# Designing a nanobody against an Aquimarina HTH domain

How can one binder satisfy a surface where oily leucines lie among charged and polar side chains? That is the problem posed by this HTH domain-containing protein from Aquimarina. Covering the leucines excludes water, but any polar group buried with them needs a new partner.

Target sequence: MNVIIKQIELIERVDQLIRLQATGCPISLSQRLGVSRTTLYRLINTMKELNAPVTYDPAAQSFVYEEAVGFQFGFYGRGVIRNTLMKHS

Starting nanobody: QVQLVESGGGLVQAGGSLRLSCTASGRTSGIVGTAWFRQAPGKERDRVSAIFFDDGFIWYHDSVKGRFTISRDNAKNTVYLQMNSLKPEDTAVYYCAALSSEDTYSERYKTYWGQGTQVTVSS

Predicted starting complex, target first:
Amino acid sequence: MNVIIKQIELIERVDQLIRLQATGCPISLSQRLGVSRTTLYRLINTMKELNAPVTYDPAAQSFVYEEAVGFQFGFYGRGVIRNTLMKHS
Amino acid sequence: QVQLVESGGGLVQAGGSLRLSCTASGRTSGIVGTAWFRQAPGKERDRVSAIFFDDGFIWYHDSVKGRFTISRDNAKNTVYLQMNSLKPEDTAVYYCAALSSEDTYSERYKTYWGQGTQVTVSS
């Protein structure tokens, strides 16, 4: 029942769908997320307030990012940077 | 790092069928979903279908619904696109893309692309 965690999970799911251009139209996306259309638009506005360049593209039948953007949330130990560098070398 | 190799493209008459394969290698355990895209000469890359591995969600562009079927073989790290009732307008280079979870500060997910396979549908 943590409202903040639920919102982050929804944003993460939307991010995944956007990156594969598979959100569908707003009605389909709201149904997939199990939220009302009003809640979906509130979520999209939250993403915009967090500087996501998200918009709906009718030709793509998907929400899209207008420019490249990274998504990250959470607390990370300093070992994350170290482990990432080891994986890349 | 994830490498993707598409196969199964070729020349086929209108009304025919092809099955495309997208086989992943490298760090495949982080892949959360795979999608097919296509690009005709002089046009933007367009989405075709996607499958997400955690919940099995499948998406199709309206132009291919009922004709194309996406599926997955976990044991082979392979995603398929079965293309039936092909039309000349389906002619394109078909690309697969895999969305992988990344363990970096800058990105949670990263998209990896294959090199593409040509599909040509003659009338």
């Amino acid at each position: 029942m943590n409202v903040i965690i639920k919102q982050i999970e929804l944003i993460e799911r939307v991010d995944q769908l956007i990156r594969l251009q598979a959100t569908g139209c707003p009605i389909s996306l709201s149904q997939r997320l199990g939220v009302s259309r009003t809640t979906l638009y509130r979520l999209i506005n939250t993403m915009k307030e967090l500087n996501a360049p998200v918009t709906y593209d009718p030709a793509a039948q998907s929400f899209v990012y207008e420019e490249a953007v990274g998504f990250q949330f959470g607390f990370y130990g300093r070992g994350v940077i170290r482990n990432t560098l080891m994986k890349h070398s | 790092q994830v490498q993707l190799v598409e196969s199964g493209g070729g020349l086929v008459q209108a009304g025919g069928s092809l099955r495309l394969s997208c086989t992943a290698s490298g760090r495949t355990s982080g892949i959360v979903g795979t999608a097919w895209f296509r690009q005709a000469p002089g046009k933007e890359r367009d989405r075709v279908s996607a499958i997400f591995f955690d919940d099995g969600f499948i998406w199709y562009h309206d132009s291919v619904k009922g004709r194309f079927t996406i599926s997955r073989d976990n044991a082979k790290n392979t995603v398929y696109l079965q293309m039936n009732s092909l039309k000349p307008e389906d002619t394109a280079v078909y690309y697969c893309a895999a969305l992988s979870s990344e363990d970096t500060y800058s990105e949670r997910y990263k998209t990896y692309w294959g090199q593409g396979t040509q599909v040509t549908v003659s009338s």

Every structure and binding effect here comes from computation, not experiment. Residues are numbered sequentially along each chain, not by an antibody scheme. All replacements are in the nanobody, and each candidate is built on and compared with the current lead, initially the starting design.

## CDR1 and the target helix

A35 in CDR1 rests against target L20. What does A35→V do?

Prediction: Binding weakens sharply, and no reliable complex emerges. The space beside the leucine may be too tight for a branched side chain.

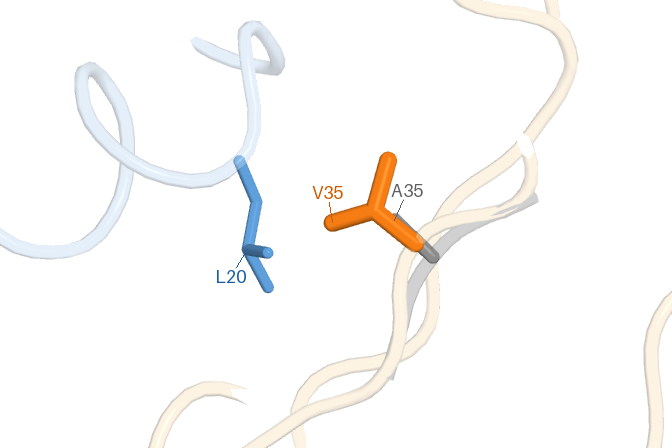
A35→V overlaid on the earlier pose beside target L20, with the old side chain gray, the new one orange and the target blue. Each close-up shows one of several predicted models, with close polar atoms joined by dashes; the discussion ignores those that don't recur across predictions.

## CDR3 and the target loops

D103 grazes target T84, and the E107 backbone hydrogen-bonds to target Q72. How does D103→I + E107→K fare?

Prediction: It ranks far lower, with no dependable binding position. Removing two acids and adding a base may suit this arginine-bearing site poorly.

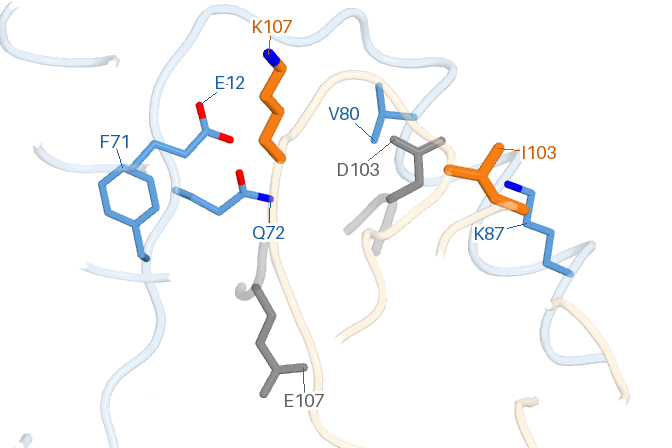
D103→I + E107→K overlaid on the earlier pose near target E12, F71, Q72 and V80.

The T104 backbone also bonds to target Q72, while Y105 lies against target Y76. What follows from T104→R + Y105→F?

Prediction: The modelled interface deteriorates badly and its geometry becomes uncertain. Arginine may crowd the loop, though neither replacement is tested alone.

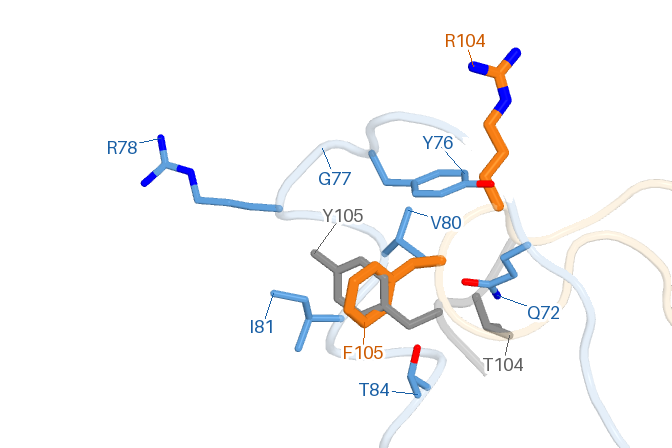
T104→R + Y105→F near target Q72, Y76 and R78.

## CDR2, CDR1 and the helical face

D54 in CDR2 forms a salt bridge with target R13. What about D54→I?

Prediction: The candidate ranks much lower and finds no convincing placement. Isoleucine cannot balance the arginine's charge, a likely cause.

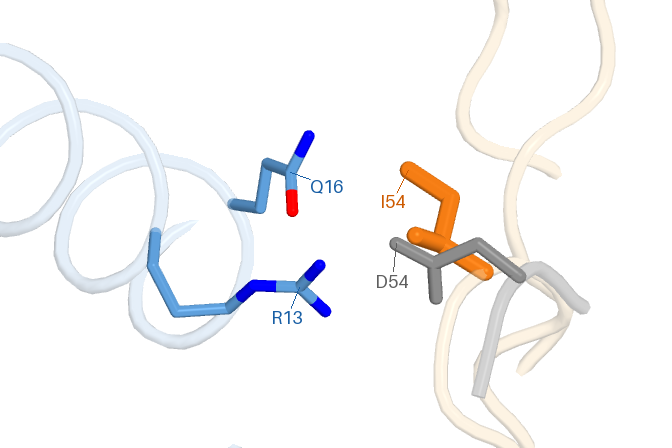
D54→I overlaid on the earlier pose beside target R13 and Q16.

Nearby, F57 covers target L17 and R32. How does F57→L compare?

Prediction: Binding weakens greatly, leaving the arrangement unresolved. Leucine is still hydrophobic, but probably cannot match a flat ring spanning both residues.

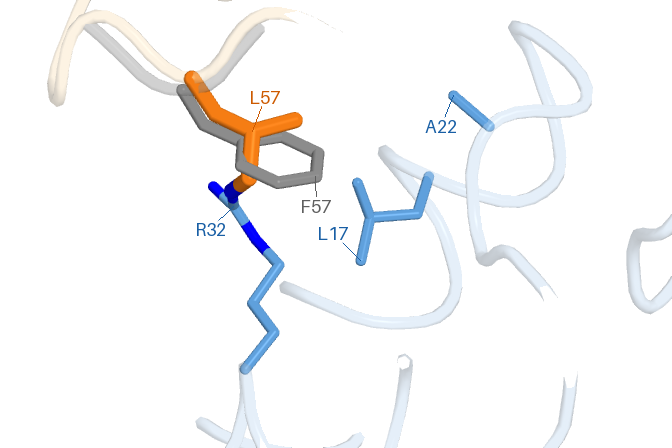
F57→L among target L17, A22 and R32.

G33 in CDR1 only skims target L20. What happens with G33→M?

Prediction: The ranking falls steeply, and the model cannot place the nanobody with confidence. Glycine may leave room that the target helix needs.

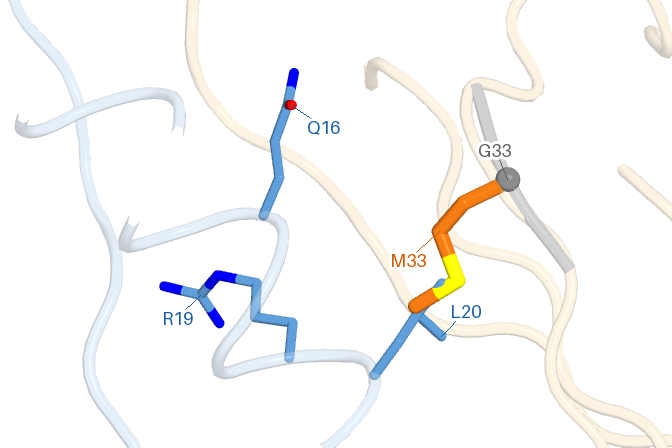
G33→M overlaid on the earlier pose near target Q16, R19 and L20.

## The two flanks of the site

W59 in CDR2 sits against target A22, and Y105 in CDR3 against target Y76. What does W59→Y + Y105→P bring?

Prediction: The modelled interface improves, making this the current lead. Y59 keeps the A22 contact and hydrogen-bonds to target Q61, while P105 only brushes target Q72 and Y76. Nanobody F52 now reaches A22, and D103 bonds to Q72. A smaller ring or a stiffer loop could be responsible.

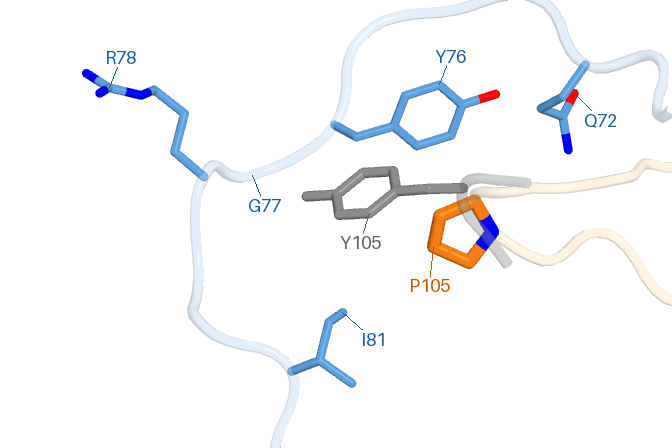
Y105→P near target Q72, Y76 and I81.

D55 pairs with target R13 and R32, and S106 lightly meets target G70, F71 and Q72. Where does D55→I + S106→P rank?

Prediction: Far below the lead. I55 leans on R13 without balancing its charge, and nanobody D54 loses its salt bridge too. P106 stays marginal, while D103 and T104 lose their bonds to target Q72. New nonpolar contacts apparently cannot repay these losses.

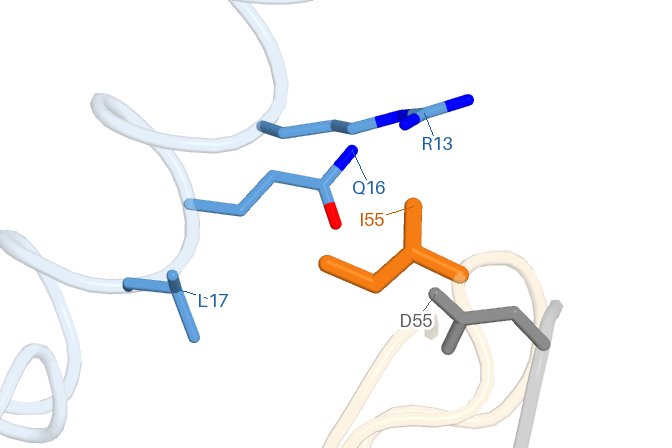
D55→I near target R13, Q16 and L17, with the earlier binder overlaid on the new pose.

## CDR3 against the helix

Y109 lies along target E12 and Q16 and hydrogen-bonds to both. What is the effect of Y109→N?

Prediction: The replacement weakens binding considerably. N109 bonds to target D15 instead, and the backbone bonds from T104 to target Q72 and from R108 to target F71 disappear. Tyrosine probably braces the whole loop.

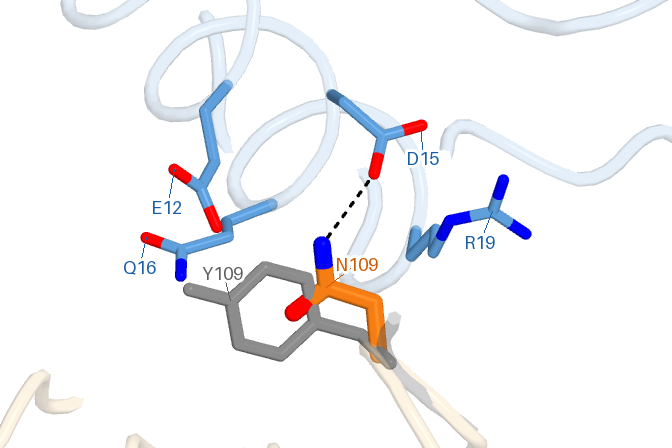
Y109→N near target E12, D15 and Q16, with the earlier binder overlaid on the new pose.

In the lead, D103 bonds to target Q72 and Y109 still engages target E12 and Q16. How does D103→T + Y109→N perform?

Prediction: It too ranks far lower. N109 bonds to target D15 and, through a backbone contact, R19, while T103 just grazes target Y76 and V80. The same CDR3 backbone bonds are lost, again suggesting that the tyrosine positions the loop.

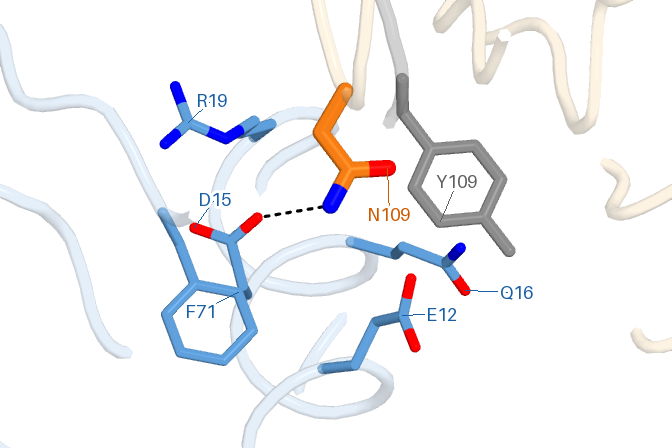
Y109→N among target E12, D15, Q16, R19 and F71.

## The leucine patch

F52 covers target Q16, L17, L20 and A22, while L99 meets target Q16, R19 and L20. What comes of F52→L + L99→P?

Prediction: The modelled interface deteriorates severely, with no trustworthy docked structure. Both replacements shrink the cover over L20, and proline may also distort CDR3.

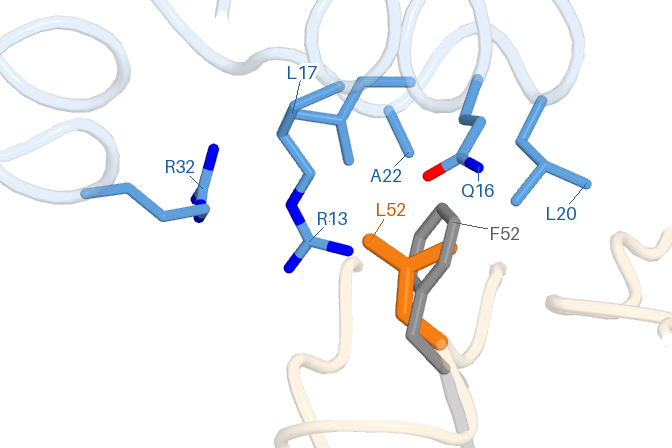
F52→L facing target Q16, L17, L20 and A22.

## Around target A22 and F71

Y59 touches target A22 and bonds to target Q61. R108 forms a salt bridge with target E12, lies against target F71 and Q72, and pairs backbones with F71. What about Y59→H + R108→K?

Prediction: Binding strengthens, and this becomes the current lead. H59 gives up the Q61 bond but touches target A22 and G24. K108 keeps the backbone pairing without the salt bridge, and T104 gains a backbone bond to target Y76. Neither lost interaction seems essential, though the credit cannot be divided.

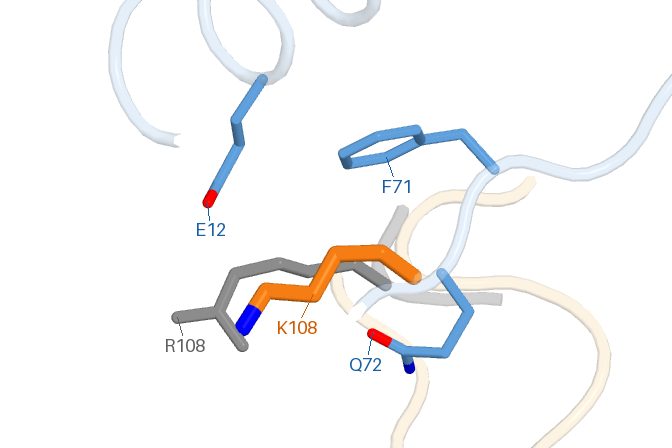
R108→K beside target E12, F71 and Q72.

H59 now contacts target A22 and G24. How does H59→I compare?

Prediction: It ranks higher and takes over as the lead. I59 contacts only A22, so added contacts do not explain the gain. A compact nonpolar side chain may simply suit alanine's methyl group.

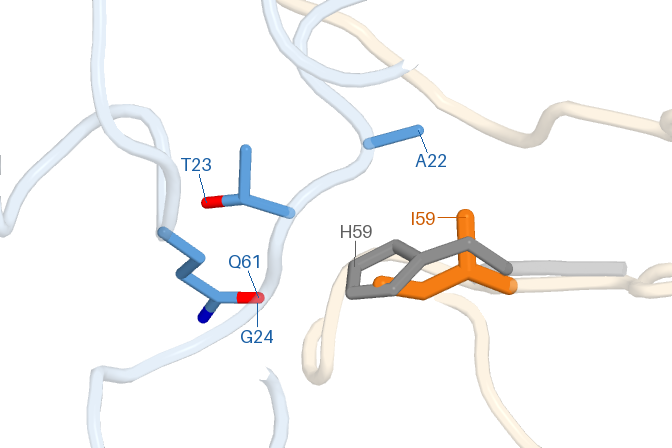
H59→I near target A22, G24 and Q61.

## CDR2 and the loop at target Q72

F57 spans target L17 and R32, and D103 now hydrogen-bonds to target Q72 and Y76. What does F57→A + D103→L do?

Prediction: Binding weakens markedly. A57 hardly reaches R32, and L103 only skims target V80 and T84. Lost ring coverage and lost hydrogen bonds could both contribute.

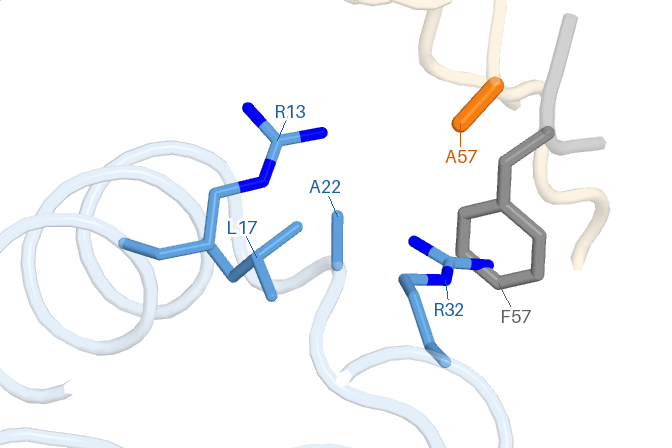
F57→A near target L17, A22 and R32.

T34 in CDR1 grazes target L20, and the T104 backbone bonds to target Q72. What follows from T34→S + T104→S?

Prediction: The ranking is essentially unchanged, and the lead stays. Both serines preserve those contacts, so the threonine methyl groups appear to add little.

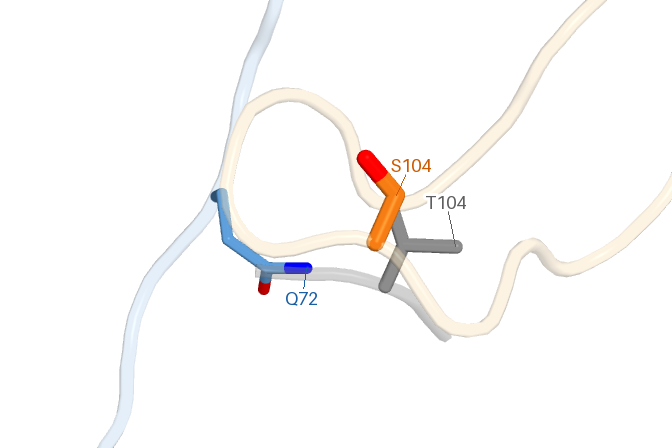
T104→S beside target Q72.

I59 rests on target A22. How does I59→W, which restores the starting residue, fare?

Prediction: The modelled interface deteriorates substantially. Tryptophan still touches A22, but framework H61 loses its contact with target Q61, and D62 its backbone bond to that residue. The bulky ring may hold this edge of the nanobody away.

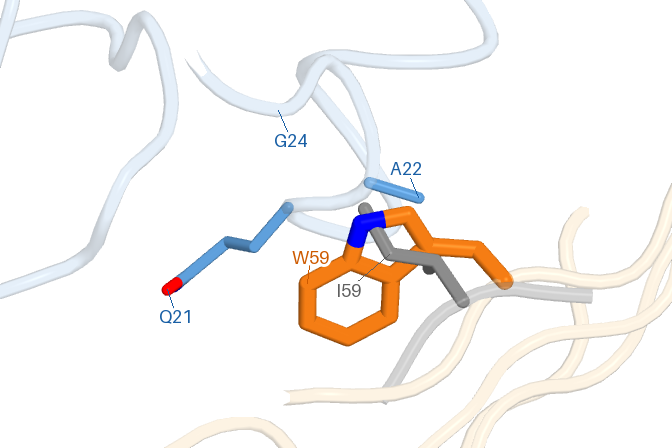
I59→W near target Q21, A22 and G24.

In the current lead, D55 pairs with target R13, and F57 covers target L17 and R32. What about D55→E + F57→Y?

Prediction: It ranks about level, so the lead is retained. E55 pairs with R32 instead, and Y57 keeps the ring contacts while bonding to the target A22 backbone. Preserving an acid and an aromatic ring seems sufficient.

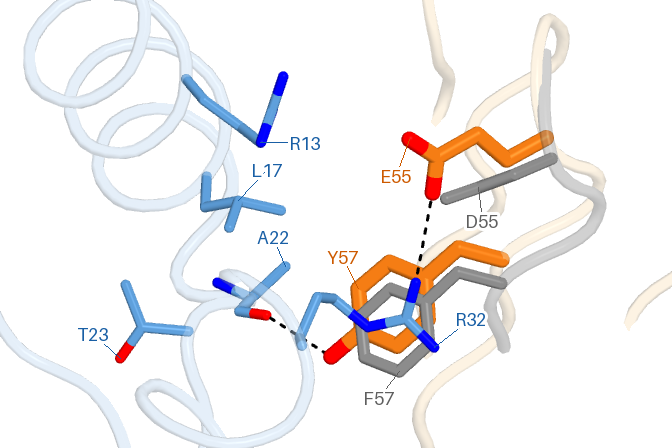
D55→E + F57→Y among target R13, L17, A22 and R32.

## Beside target Q16 and R19

L99 lies against target Q16, R19 and L20, while S106 brushes target G70, F71 and Q72. Where does L99→H + S106→R rank?

Prediction: Much lower. H99 keeps the same neighbours, but R106 finds no lasting partner. CDR3 loses its backbone bonds to target F71 and Q72, and Y109 its bond to target E12. Either replacement might have displaced the loop.

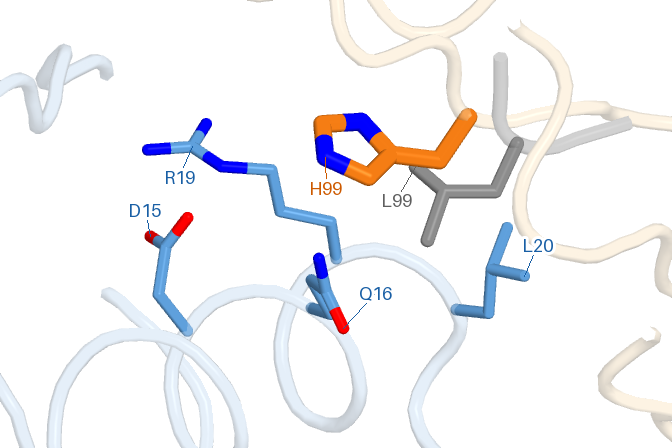
L99→H near target Q16, R19 and L20.

G33 skims target L20, and L99 contacts target Q16, R19 and L20. What results from G33→H + L99→I?

Prediction: Binding weakens, and the candidate is dropped. H33 hydrogen-bonds to Q16, but I99 and nanobody F52 lose touch with it, and F57 leaves target L17. As with methionine, bulk at position 33 may push the helix away.

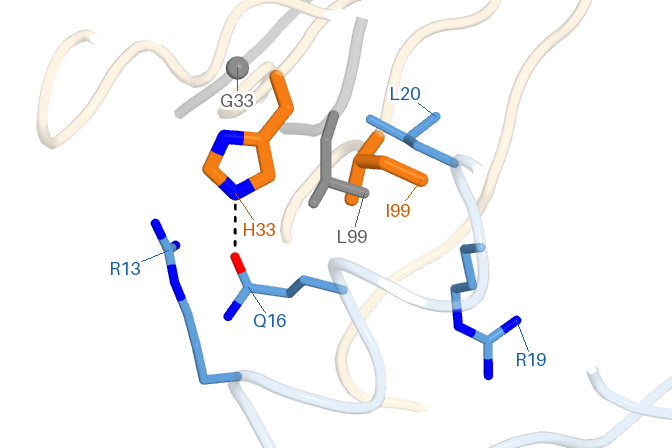
G33→H + L99→I near target Q16, R19 and L20.

## What this target wants

The best design carries W59→I + Y105→P + R108→K. It ranks far above the start, and its interface is predicted with confidence.

Final nanobody: QVQLVESGGGLVQAGGSLRLSCTASGRTSGIVGTAWFRQAPGKERDRVSAIFFDDGFIIYHDSVKGRFTISRDNAKNTVYLQMNSLKPEDTAVYYCAALSSEDTPSEKYKTYWGQGTQVTVSS

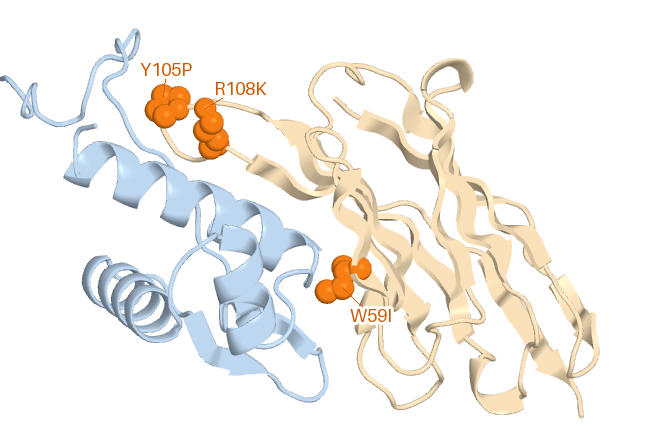
The final complex, with the target pale blue, the nanobody pale orange and the changed side chains as orange spheres.

The predictions favor a snug hydrophobic cover over target L17 and L20, supplied by nanobody A35, F37, F52, L99 and an aromatic ring at 57. They favor acids at 54 and 55 facing the target arginines, and compact isoleucine at 59 against target A22, with the neighbouring framework reaching target Q61.

In CDR3, they favor Y109 against target E12 and Q16, D103 bonding to target Q72 and Y76, and intact backbone bonds from positions 104 and 108 to target Q72 and F71. P105 and K108 fit this arrangement, although each arrived with another replacement.

The predictions argue against enlarging G33 or A35, returning tryptophan to 59, shrinking the rings at 57 and 109, or exchanging the CDR2 acids for hydrophobic residues.